Substitutions in a minibinder against a halobacterial output domain

The target was a halobacterial output domain-containing protein from Salinadaptatus halalkaliphilus: MSDPTESQSHTTTRPISERVIRAVASHEGRDPLDLEPPLYDAINPESLDALFKQDTVDGRLTFEWQGYRIDVTADGSVDLTKR

The starting binder was a helical protein of 94 residues: SRRLEEIIKKYEEIEKALRELRDAVKGDPDLVDKIASAYQRAPGYKRKAGDPDYAEKLRKAIEELAKELPPDNPEAKRLMKRLRKLAKELKKLQ

Modelled complex:
């Protein structure tokens, strides 16, 4: 039995945590592996990724990481404000 | 403690292997992002190196990363095999 799914590395919906990491890395002009401290130290990435799968979310989350205020909305938009 | 020092060194080996893997795939930004996500989704080991839940989170992230690698890069495949071995060794140290 070969596993179907997931076997297709297509354009899938990227986890919100990956979008946050990419957004900060791009704004800093840095490799995302080099961002310290890791995202987990600012917010649990599993919780962040799960946040908008439930219909009880009010649609906006704000936290700080890497000197940014990071705003995430229910549609997966990520907005950075440098502090 | 000696066991904690071994755990920290194992995390350092994993971090180094992740950076080598990033270098081996640097022409593919989506893969670079997946490698970074594996690191960024685990707690900073400097805070809680001895917590086995953190080692398990990193091991799982490495296994998910292995699913994303294309089969046509032998250096990346070797580094991924090393990463998986290191993650299993880290778990045993807990």
């Amino acid at each position: 039995m070969s596993d179907p799914t997931e076997s297709q590395s297509h354009t899938t919906t990227r986890p919100i945590s990956e979008r946050v990491i990419r957004a900060v890395a791009s704004h800093e002009g840095r490799d995302p592996l080099d961002l310290e401290p890791p995202l987990y130290d600012a917010i649990n990435p599993e919780s962040l990724d799960a946040l908008f799968k439930q219909d009880t979310v009010d649609g906006r989350l704000t936290f700080e990481w890497q000197g940014y205020r990071i705003d995430v909305t229910a549609d997966g938009s990520v907005d950075l404000t440098k502090r | 403690s000696r066991r904690l020092e071994e755990i920290i060194k194992k995390y350092e080996e994993i971090e180094k292997a992740l950076r080598e893997l990033r270098d081996a795939v640097k022409g593919d930004p989506d893969l670079v992002d997946k490698i970074a996500s594996a690191y960024q989704r685990a707690p900073g080991y400097k805070r809680k190196a001895g917590d086995p839940d953190y080692a398990e989170k990193l091991r799982k992230a490495i296994e998910e990363l292995a699913k994303e690698l294309p089969p046509d890069n032998p250096e990346a495949k070797r580094l991924m095999k090393r990463l998986r071995k290191l993650a299993k060794e880290l778990k045993k140290l807990q």

The site on the target combined acidic residues (E18, D31, D34, D41, E46, D49), basic R14 and R22, and nonpolar or aromatic side chains including I21, P32, L33, P38, Y40 and P45. All structures and binding effects were predicted from modelled interfaces, not measured. Each trial altered the best binder so far, called the template, and was compared with it.

Trial 1 made R19→V + R47→L. Binder R19 had lain against target L33 and paired with target D34, while binder R47 paired with target D41. Predicted binding worsened sharply, and no reliable bound arrangement emerged. Losing these salt bridges was a plausible cause, though the two substitutions could not be separated.

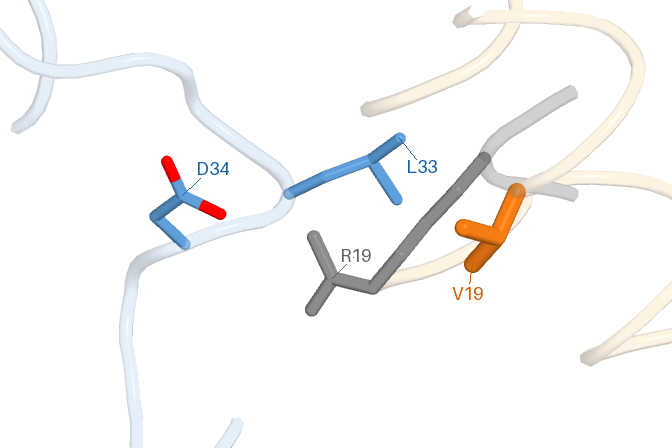
R19→V near target L33 and D34, with the old side chain gray, the new one orange and target residues blue. Only one of the repeated predictions is pictured each time, with dashes for its possible hydrogen bonds; the text counts only contacts that most of the models share.

Trial 2 made P43→V + R59→I. Binder P43 had rested on target Y40, and R59 had no lasting target contact. The pair was predicted to raise binding and became the template. V43 lay on target P38, I59 remained uninvolved, and binder R19 and R41 gained salt bridges to target D31 and E46, respectively. Removing a helical proline may have let the binder settle differently, but neither substitution was tested alone.

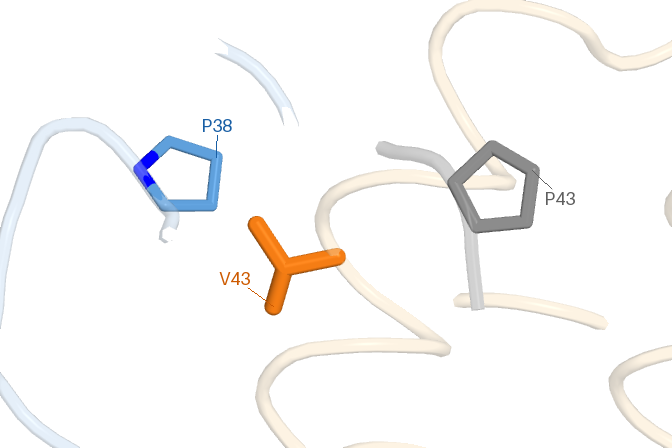
P43→V beside target P38, with the old binder laid onto the new pose.

Trial 3 made A36→T, where the binder's alanine touched target P32. With threonine, expected affinity fell steeply. T36 reached target L33 as well, but binder Q40 lost its hydrogen bond to the backbone of target L35. The branched side chain probably crowded a close fit.

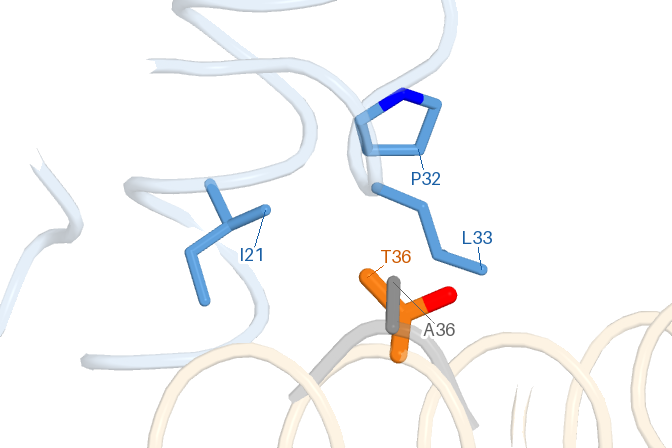
A36→T with target I21, P32 and L33.

Trial 4 made Q40→F. The binder's glutamine had contacted target I21 and hydrogen-bonded to the backbone of target P32, L35 and L39. Computed binding was much worse. F40 lay among target I21, P32, P38 and W65, but its ring could not replace the amide's hydrogen bonds, which apparently mattered more than added nonpolar contact.

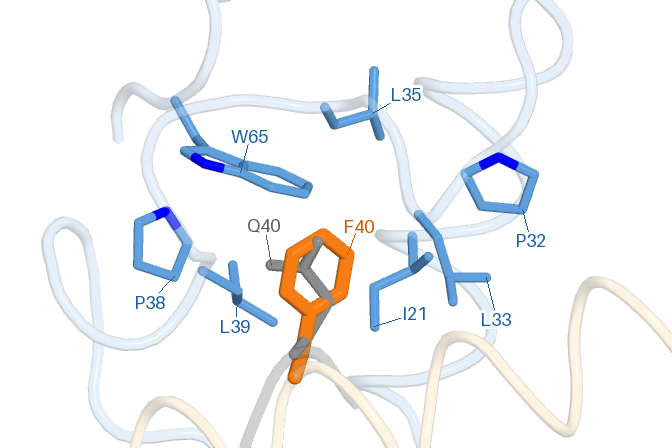
Q40→F amid target I21, P32, L35, P38, L39 and W65.

Trial 5 made D33→E at a binder aspartate that formed salt bridges with target R14 and R22. Introducing glutamate was predicted to lower binding greatly. E33 kept those bridges but also approached target E18, suggesting that the extra length brought like charges together.

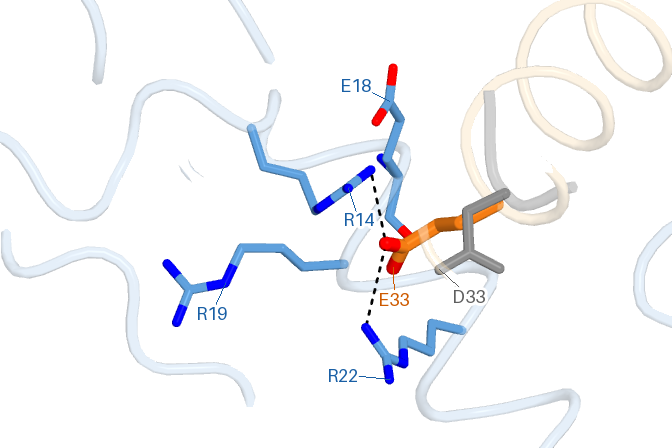
D33→E near target R14, E18 and R22.

Trial 6 made R41→M. The binder's arginine had lain on target P45 and paired with target E46 and D49. With methionine, expected affinity fell. M41 held no lasting contact, and binder Y45 lost its hydrogen bond to target E46. This acidic patch seemed to need a positive partner.

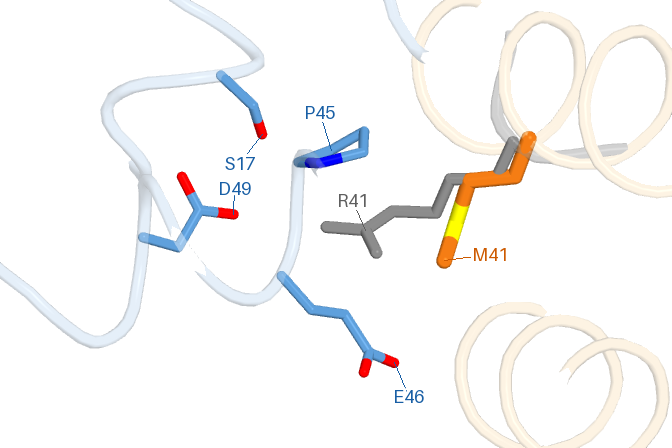
R41→M with target S17, P45, E46 and D49.

Trial 7 made A36→F, again replacing the binder alanine that faced target P32. Predicted binding worsened markedly. F36 touched target P32 and L33, while the salt bridges from binder R19 to target D31 and from binder K34 to target E18 disappeared. As with threonine, added bulk probably displaced neighboring contacts.

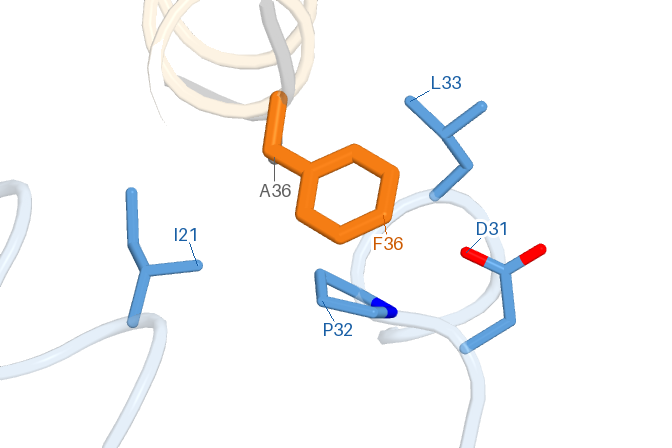
A36→F with target I21, D31, P32 and L33.

Trial 8 made K57→I at a binder lysine that touched target E46 and formed a salt bridge with it. The substitution was predicted to leave binding about the same and was not retained. I57 still touched target E46, so the charge pairing appeared dispensable.

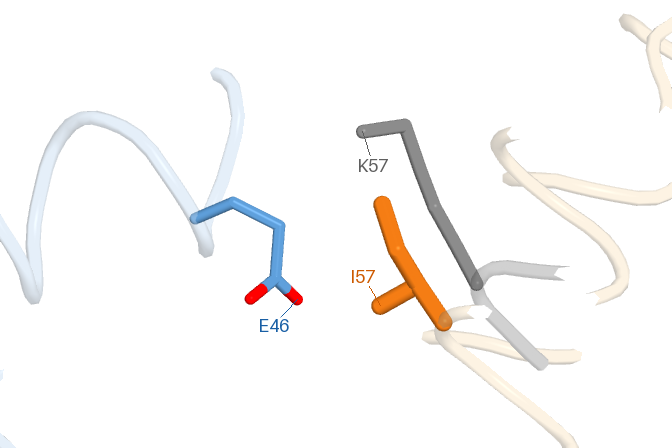
K57→I beside target E46.

Trial 9 made D33→E + Y45→L. Binder D33 had paired with target R14 and R22; binder Y45 had rested on target Y40 and hydrogen-bonded to target E46. With both changes, expected affinity dropped steeply. E33 again approached target E18, and L45 kept the contact with target Y40 but not the hydrogen bond. Because D33→E had been so costly alone, the leucine's contribution was unclear.

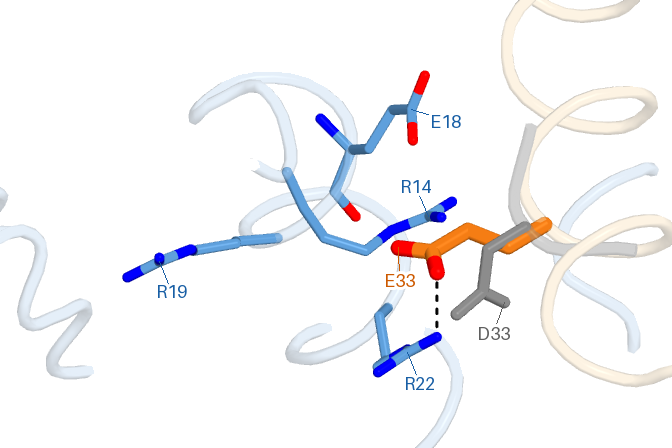
D33→E, one of the paired substitutions, near target R14, E18 and R22.

Trial 10 made G44→Y + Y54→I. Binder G44 had only grazed target P38 and Y40, whereas binder Y54 lay against target Y40 and hydrogen-bonded to it. Computed binding held roughly steady, and the template stayed. Y44 met target Y40 and P45, but I54 had no lasting contact, and binder Y45 left target Y40. Gains and losses may have cancelled.

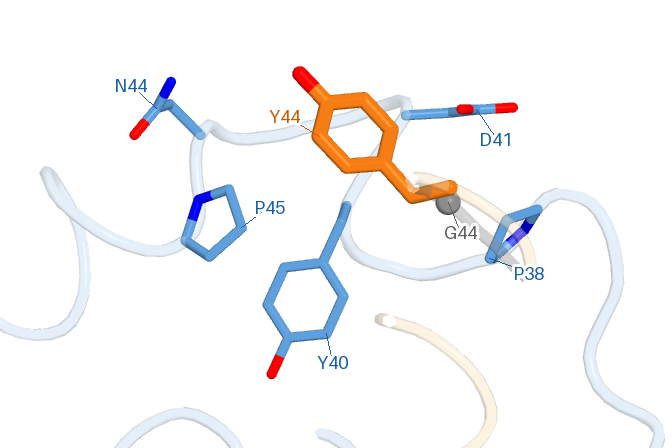
G44→Y, one of the paired substitutions, with target P38, Y40, D41 and P45.

Trial 11 made K57→A, removing the binder lysine paired with target E46. Alanine was predicted to raise binding, and this design became the template. A57 still touched target E46, and binder D30 gained salt bridges to target R14 and R22. Isoleucine had also removed the charge without a comparable benefit, so small size may have helped the helices settle against the target.

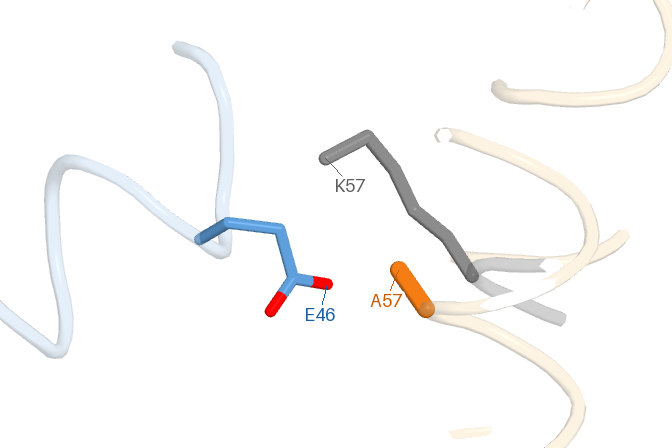
K57→A beside target E46.

Trial 12 made G44→Y alone, at the binder glycine that skimmed target P38 and Y40. With tyrosine, expected affinity fell. Y44 contacted target Y40, D41 and P45, but binder Q40 lost contact with target I21, and binder R41 with target P45. The ring probably disturbed its neighbors, a cost that the second substitution or different template in trial 10 may have masked.

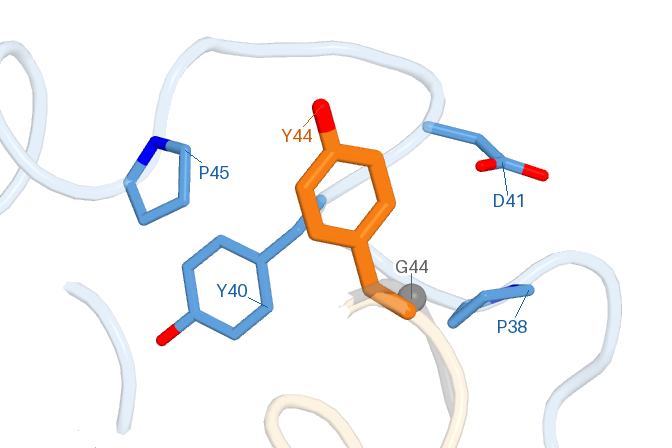
G44→Y with target P38, Y40, D41 and P45.

Trial 13 made Y45→E. The binder's tyrosine now lay against target Y40, P45 and E46 and hydrogen-bonded to the last. Predicted binding worsened. E45 touched only target Y40, and binder R41 again lost contact with target P45. Losing the ring and its hydroxyl was the likely cause, perhaps compounded by a negative charge near target E46.

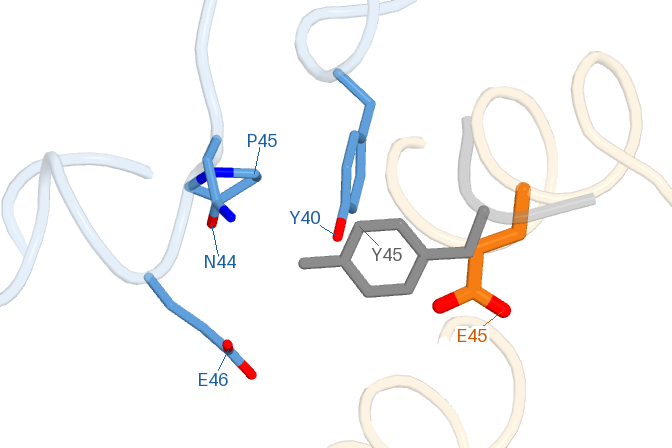
Y45→E with target Y40, N44, P45 and E46.

Trial 14 made Y45→T, replacing the same binder tyrosine and its contacts with target Y40, P45 and E46. Threonine was predicted to lower binding. T45 scarcely reached target Y40, and the hydrogen bond to target E46 was gone. This neutral replacement suggested that tyrosine's reach and broad surface mattered regardless of charge.

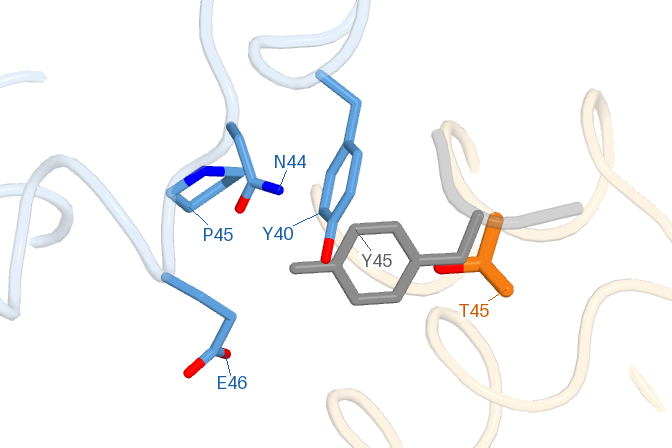
Y45→T with target Y40, N44, P45 and E46.

Trial 15 made Y54→L at the binder tyrosine that touched and hydrogen-bonded to target Y40. With leucine, expected affinity rose, and the design became the template. L54 kept the nonpolar contact, unlike isoleucine in trial 10, so its shape may have suited the target's ring. The hydrogen bond appeared unnecessary, although the contacts did not explain the gain.

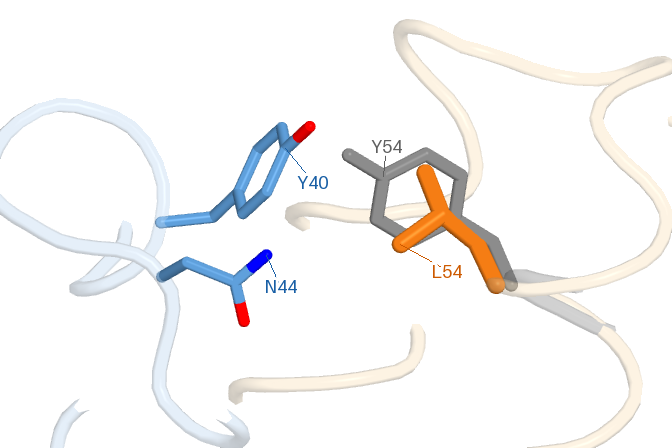
Y54→L with target Y40 and N44.

Trial 16 made R19→K + Y39→L. Binder R19 had paired with target D31 and D34, and both binder residues had rested on target L33. Computed binding was far worse. L39 still touched target L33, but K19 hardly did and formed no salt bridges. Lysine may have lacked the reach and broad charged group of arginine, though the leucine could also have contributed.

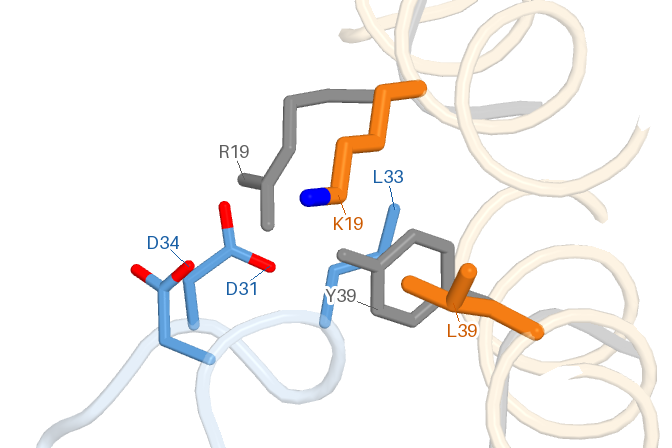
R19→K + Y39→L with target D31, L33 and D34.

The best design came from trial 15 and carried P43→V + Y54→L + K57→A + R59→I. Its modelled interface was confident, and its predicted binding was far better than that of the starting binder.

The final sequence was: SRRLEEIIKKYEEIEKALRELRDAVKGDPDLVDKIASAYQRAVGYKRKAGDPDLAEALIKAIEELAKELPPDNPEAKRLMKRLRKLAKELKKLQ

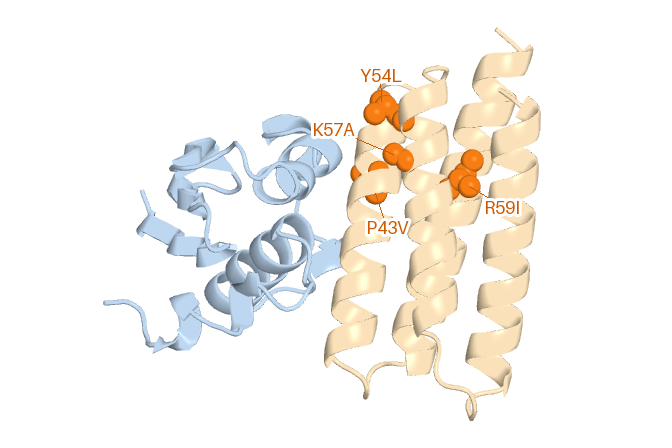
The final complex, with the target pale blue, the binder pale orange and side chains differing from the start as orange spheres.

Overall, the predictions favored a binder with precisely placed polar groups on its second helix: Q40 for hydrogen bonds to the target backbone, R41 for target E46 and D49, and the short acid D33 for target R14 and R22. Binder Y45 supplied a ring and hydroxyl suited to target Y40, P45 and E46. Binder R19 and R47, facing target D31, D34 and D41, also appeared worth keeping, as did Y39 on target L33, though these were changed only in pairs.

The predictions also favored small side chains at binder positions 36, 44 and 57, leucine at 54 against target Y40, and V43 on target P38 together with I59. They argued against adding bulk at binder position 36 or 44, lengthening the acid at 33, removing the tyrosine at 45, or trading the polar groups at 40 and 41 for nonpolar side chains.